Scientist: A lone histidine sits among the helices and loops of this site on an archaeal Toprim domain-containing protein. The target sequence is: MQSIDNWVNQILQDDSSLILVEGKRDVKALNKLGIMNVSTIDKPIYLMIENIVRKNKEVAILTDFDRTGKILYSGLKHELQRNGIRVNDKYRKFLSRCKITHIEGIYTYYKNNSKEVL

The starting minibinder, 67 residues long, is: NDEEAEEELLQLIQEDDDEDEDEEEEEDAGDDRSEYRRELAQDFIDYFKARLREERERRRREREQEQ

A model of the two together, with the target as the first chain:
Amino acid sequence: MQSIDNWVNQILQDDSSLILVEGKRDVKALNKLGIMNVSTIDKPIYLMIENIVRKNKEVAILTDFDRTGKILYSGLKHELQRNGIRVNDKYRKFLSRCKITHIEGIYTYYKNNSKEVL
Amino acid sequence: NDEEAEEELLQLIQEDDDEDEDEEEEEDAGDDRSEYRRELAQDFIDYFKARLREERERRRREREQEQ
Repeated sequence: MQSIDNWVNQILQDDSSLILVEGKRDVKALNKLGIMNVSTIDKPIYLMIENIVRKNKEVAILTDFDRTGKILYSGLKHELQRNGIRVNDKYRKFLSRCKITHIEGIYTYYKNNSKEVL
Repeated sequence: NDEEAEEELLQLIQEDDDEDEDEEEEEDAGDDRSEYRRELAQDFIDYFKARLREERERRRREREQEQ
């Protein structure tokens, strides 16, 4: 079973994926884990997508797992793929199996689950 | 994959329209983070609806030109 420690290490070794999150609190939480290639979604939407497409070839979308976050995920995935961006679902799929509703809580989750018992 | 994302988005948009018919429930109006996030999501939903409407209209016009 994959662990949160393995998940963090995978992202840190990933040279190609931009991590896209909803807001600054999500960025701060990921930064505490050492994950720095993170950007927030922003308005106007057209310009944000254009900037992502210009600078990146692969994006991992880490929006929250409530209804709003699922809508953002599906819409962003659709638009980015239309523009030739590869959407990496590996990181989101792992988090969907964690008890995290909001990405901003990932550092708290890490603290509670990263340490091996022994 | 583009087709899977479009189908998922259409399903979410359709569910949102159904909820508009039933939405008179109270929300947590005092949570500023929830309010900002809802506005941002609504802007994205409106953008996505407009894009899908344009695509469907283009596909409709293309069918009308074919024999």

Colleague: That histidine is the target's H78, met by the binder's first helix. The second helix runs from the target's acidic E22, D64 and D66, past I45 and L76, to E79 and R82. All structures and binding outcomes here are computed, and none has been measured.

Scientist: Do the binder substitutions N1S, E8D, R33G and R37H, written N1->S, E8->D, R33->G and R37->H, improve predicted affinity?

Colleague: No, predicted affinity is about steady, and the starting design remains the reference, our best so far. N1 and E8 have no steady contacts, but on the second helix R33 pairs with the target's E104, and R37 with its E22, D64 and D66. The variant cannot be placed reliably, so why removing both arginines costs so little is unexplained.

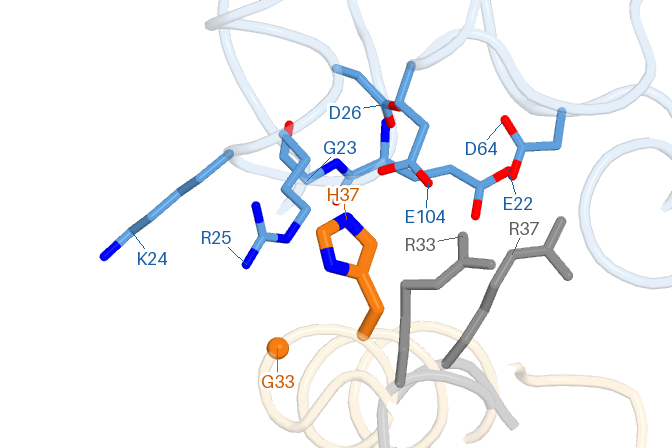
R37->H and R33->G near target E22, R25, D64 and E104, with old side chains gray, new ones orange and target residues blue. Each close-up shows one of several predicted models, with close polar atoms joined by dashes; the description keeps to bonds found in a majority of the models.

Scientist: Do R33->M, R37->V, L52->A and E55->Y strengthen or weaken the complex?

Colleague: They weaken it in the prediction. The same arginines go, along with E55's salt bridge to the target's R82; L52 has no steady partner. Lost charge pairing may matter, but the pose is uncertain and the previous trial tolerates losing both arginines.

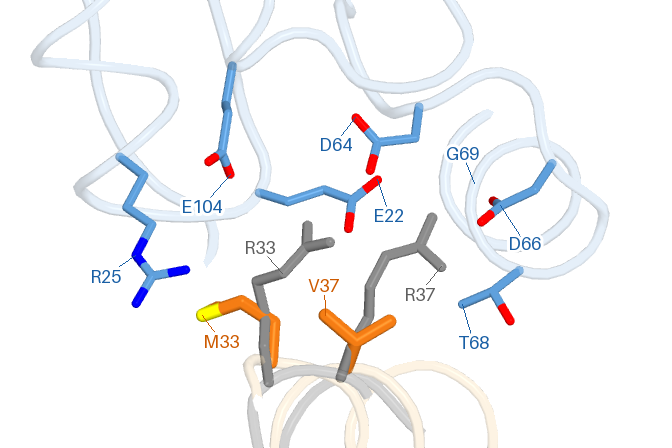
R37->V and R33->M laid onto the earlier design's pose, near target E22, D64, D66 and E104.

Scientist: Any binding penalty from D16->L and L40->I?

Colleague: None; it's a predicted bonus, and this becomes the reference. On the first helix, L16 trades a salt bridge with the target's R67 for packing against R67 and I71. On the second, I40 keeps the target's I41 and K43 and adds D42, while neighbouring D43 gains a hydrogen bond to the target's I45 backbone. Better nonpolar fit may explain it, though neither substitution is isolated.

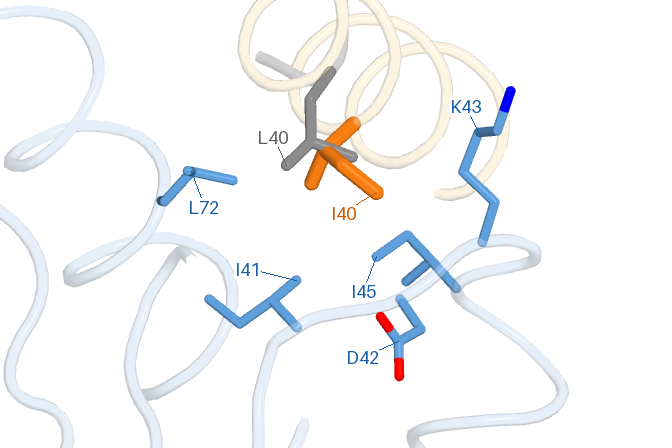
L40->I beside target I41, D42, K43, I45 and L72.

Scientist: Do E15->Y, Y36->H and F48->W cost us anything in binding?

Colleague: Yes, a great deal of predicted binding is lost. In the reference, E15 grazes the target's R67, Y36 brushes its I41 to K43 loop, and F48 rests on its E79. Tryptophan may be too bulky there, but without a trustworthy pose that is a guess.

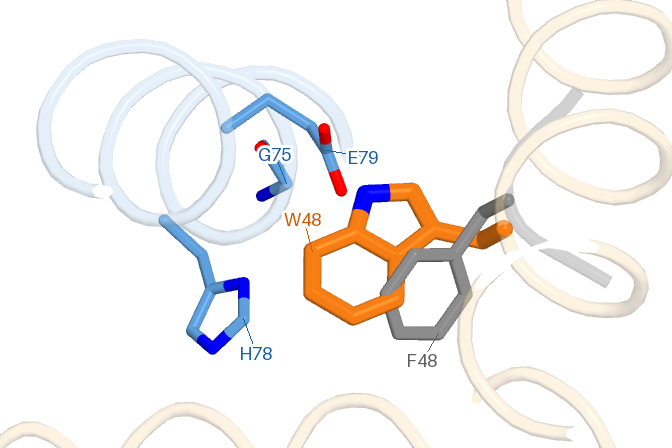
F48->W near target G75, H78 and E79.

Scientist: Could you tell me whether L12->I, E15->W, Y36->N and D43->E improve affinity?

Colleague: No, predicted affinity drops. W15 reaches the target's K70, but I12 loses leucine's contact with I71, and N36 only skims the loop. E43 gives up aspartate's packing and its hydrogen bond to the target's I45 backbone, perhaps because the extra carbon misplaces the carboxylate.

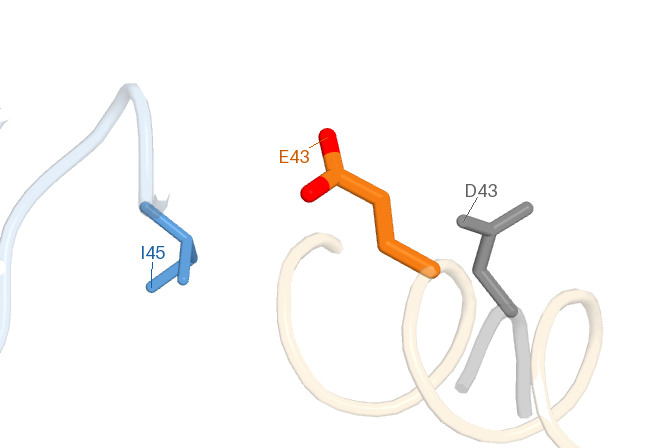
D43->E near target I45, with the old binder laid onto the new pose.

Scientist: Is the complex stronger or weaker with D18->E, A41->I and R56->A?

Colleague: Neither, by the prediction, so the reference stays. Positions 18 and 56 make no steady contact before or after. Isoleucine at binder position 41 settles against the target's T68 and L72, which alanine scarcely reaches. Meanwhile the binder's F44 shifts from I45, L76 and E79 toward I71 and L72, so gains and losses may cancel.

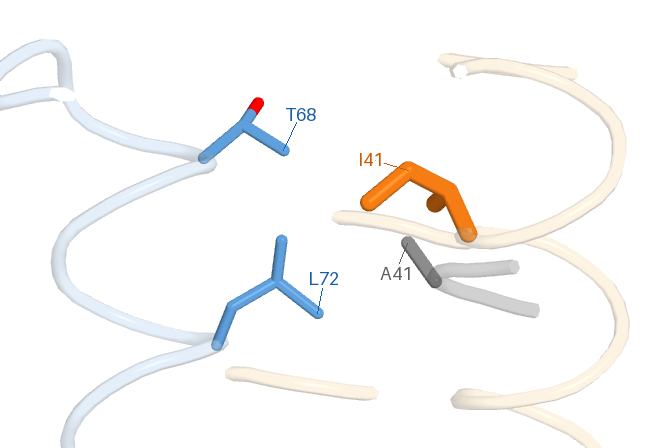
A41->I beside target T68 and L72.

Scientist: Is there a penalty for R33->T and Y47->W?

Colleague: Yes, a predicted penalty. T33 loses arginine's contacts with the target's R25 and E104. W47 still lies against the target's Y46, I49 and E79, but loses I45 and the hydrogen bond to E79. Tyrosine seems suited to supplying both a ring and a hydroxyl here, although either substitution could be responsible.

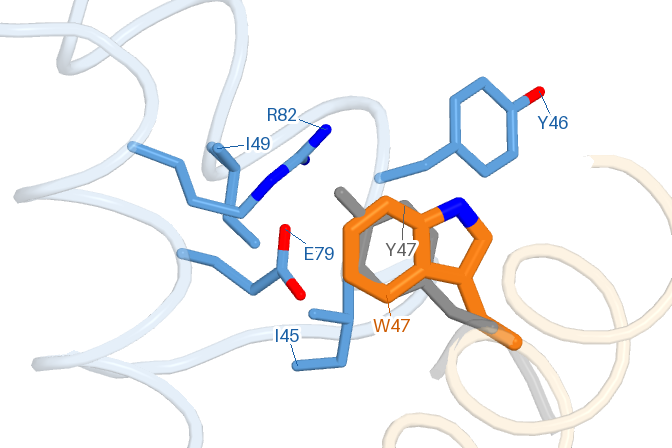
Y47->W among target I45, Y46, I49, E79 and R82.

Scientist: Do we give up any binding with D43->F, F44->M and F48->I?

Colleague: Yes, predicted binding falls sharply, and no dependable pose emerges. Phenylalanine's side chain cannot make D43's hydrogen bond. F44 loses the ring that spans the target's I45, G75, L76 and E79, and F48 the ring against E79. Disturbing this central patch in several places is a plausible cause.

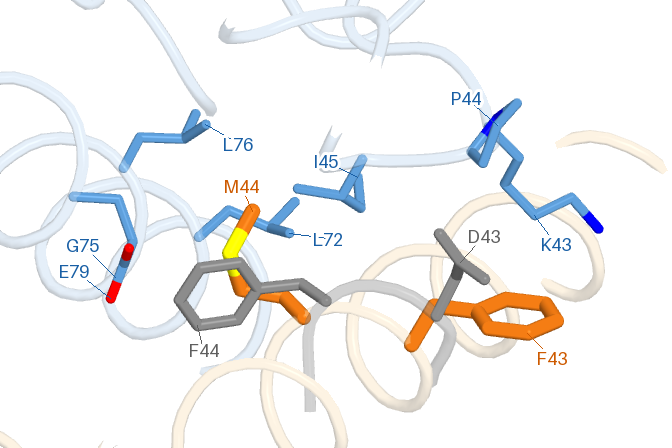
F44->M and D43->F near target K43, I45, G75, L76 and E79.

Scientist: Does affinity improve with E6->R and R33->H?

Colleague: No, the computed affinity drops. R6 still touches the target's H78 but loses glutamate's hydrogen bond to it. The shorter H33 has no steady partner, so the salt bridge to the target's E104 disappears. Either loss could contribute.

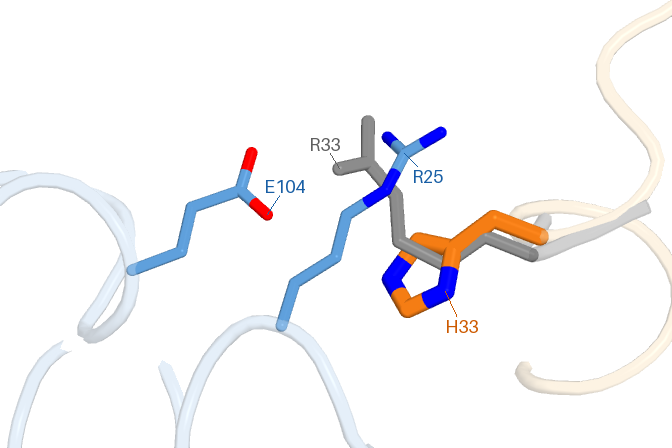
R33->H near target R25 and E104.

Scientist: Does E23->L alone strengthen or weaken the complex?

Colleague: It weakens the modelled complex. E23, on the first helix, has no steady contact, and leucine only grazes the target's T68. The binder's R37 also loses its packing on E22 and its bridge to D64, so the cost may be indirect.

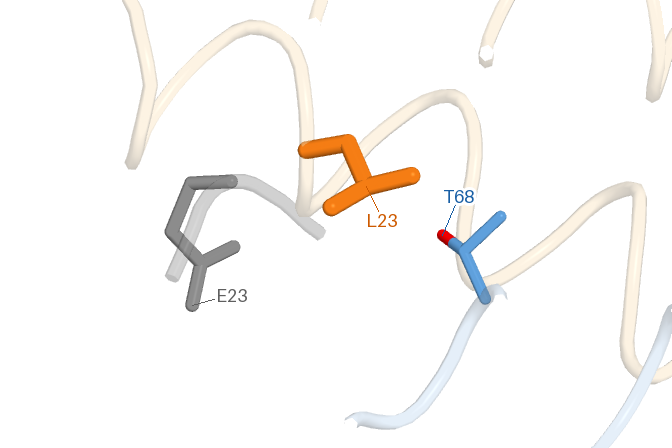
E23->L near target T68, with the old binder laid onto the new pose.

Scientist: Any penalty from D22->A in the binder?

Colleague: None predicted, and no bonus either, so the reference stays. Neither side chain holds a target contact from this first-helix position, which fits the result.

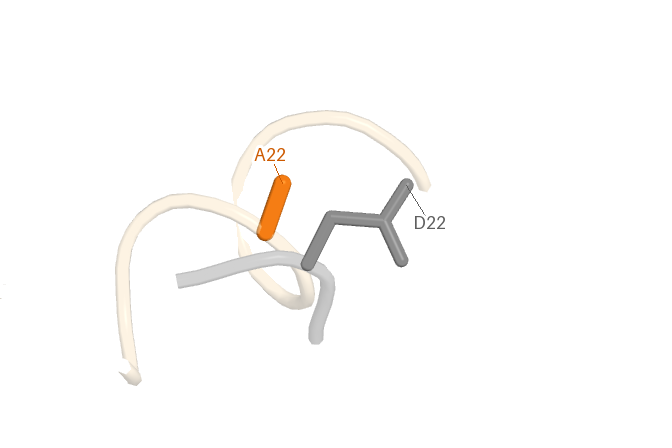
D22->A, with no target residue close enough to be drawn.

Scientist: Do A5->D, E8->F, Y36->H and F48->L cost us binding?

Colleague: No, they gain predicted binding and give a new reference. Positions 5 and 8, previously without steady contacts, now engage the target's H78, D5 by a hydrogen bond and F8 by packing, while E6 lets go. H36 hydrogen-bonds to the backbone of the target's E22 and I41, where tyrosine only brushed the loop, and L48 keeps the E79 contact. The added polar contacts may help, but Y36->H also appears in an earlier, much poorer combination, so it guarantees nothing.

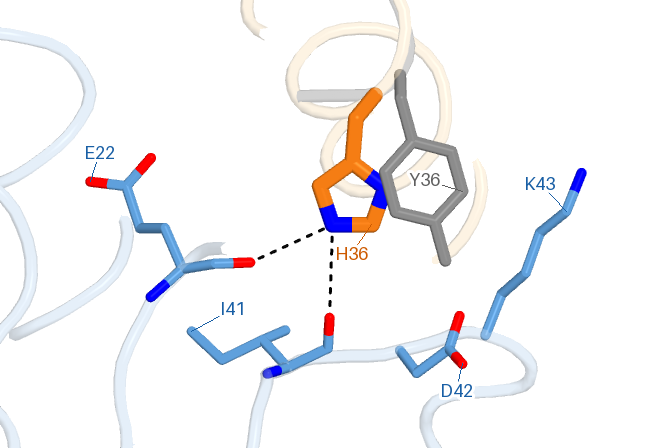
Y36->H beside target E22, I41, D42 and K43.

Scientist: Can you tell me whether L12->M and R51->Y improve affinity?

Colleague: No, affinity is expected to drop. M12 keeps the target's G75 and adds S74. Y51 hydrogen-bonds to the target's R82 and removes a like-charge pairing with it, but abandons arginine's salt bridge and packing with E79. That bridge may be worth more than the repulsion costs.

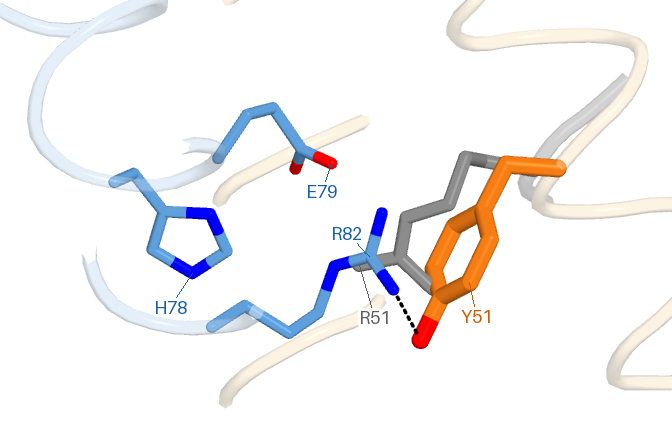
R51->Y near target H78, E79 and R82.

Scientist: On the present reference, does E23->L strengthen or weaken the complex?

Colleague: It strengthens the predicted complex and is carried forward. Both glutamate and leucine only graze the target's T68. The binder's R33 switches from E104 to D66, its E39 loses a bridge to K43, and this time R37 loses nothing. The contacts don't clearly explain the gain, but the same substitution evidently fares differently in different backgrounds.

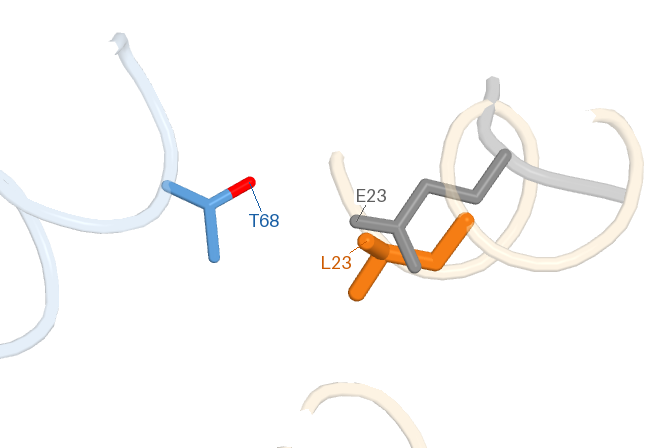
E23->L near target T68.

Scientist: Any binding penalty from L9->I, D18->E and D32->E?

Colleague: None; the prediction shows a bonus, and the reference takes these substitutions. E18 forms a salt bridge with the target's R67, which aspartate does not. I9 stays marginal near the target's E79 and drops a faint H78 contact, while position 32 still just brushes R25. Glutamate's longer reach is a plausible cause, though D18->E makes no such bridge in its earlier trial.

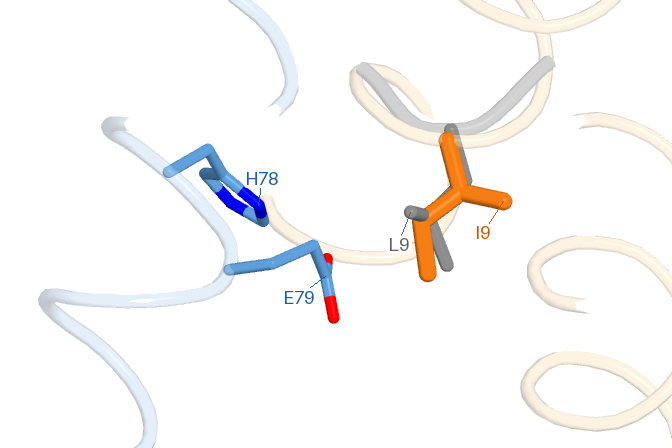
L9->I near target H78 and E79.

Scientist: Do E7->A, D17->R and Q42->R cost us anything?

Colleague: No, they gain predicted binding and are kept. None of these positions holds a target contact before or after, but the binder's D22 gains a salt bridge to the target's R67. Reducing the binder's heavy negative charge might settle its helices, though that is only an inference.

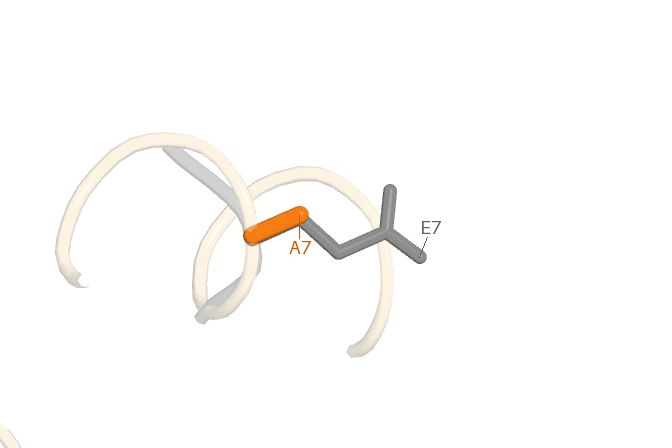
E7->A, with no target residue close enough to be drawn.

Scientist: Which design comes out best overall?

Colleague: That last one, predicted to bind far better than the start and with a confidently modelled interface. Its sequence is: NDEEDEAFILQLIQELREEDEDLEEEEDAGDERSEHRREIARDFIDYLKARLREERERRRREREQEQ

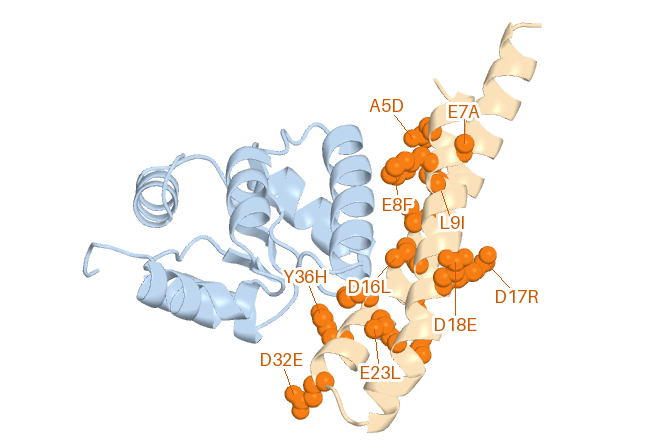
The final complex, with the target pale blue, the binder pale orange and side chains that differ from the start as orange spheres.

Scientist: So what does this target want from a binder?

Colleague: The predictions favor a nonpolar centre flanked by matched charges, though most substitutions come in groups and share the credit. On the second helix, they favor I40 against the target's I41 to K43 loop, a short acid at 43 for its I45 backbone, F44 across I45 and L76, and Y47 and L48 on E79. At one end, H36 bonds to target backbone while R33 and R37 face the E22, D64 and D66 cluster. At the other, R51 and E55 pair with the target's E79 and R82.

On the first helix, they favor D5 and F8 at the target's H78, leucines at 12 and 16 against G75 and I71, and acids at 18, 19 and 22 around R67. They disfavor combinations that put tryptophan at 47 or 48, replace D43 or F44, or remove R51's bridge. Peripheral substitutions such as E23->L need judging afresh in each background.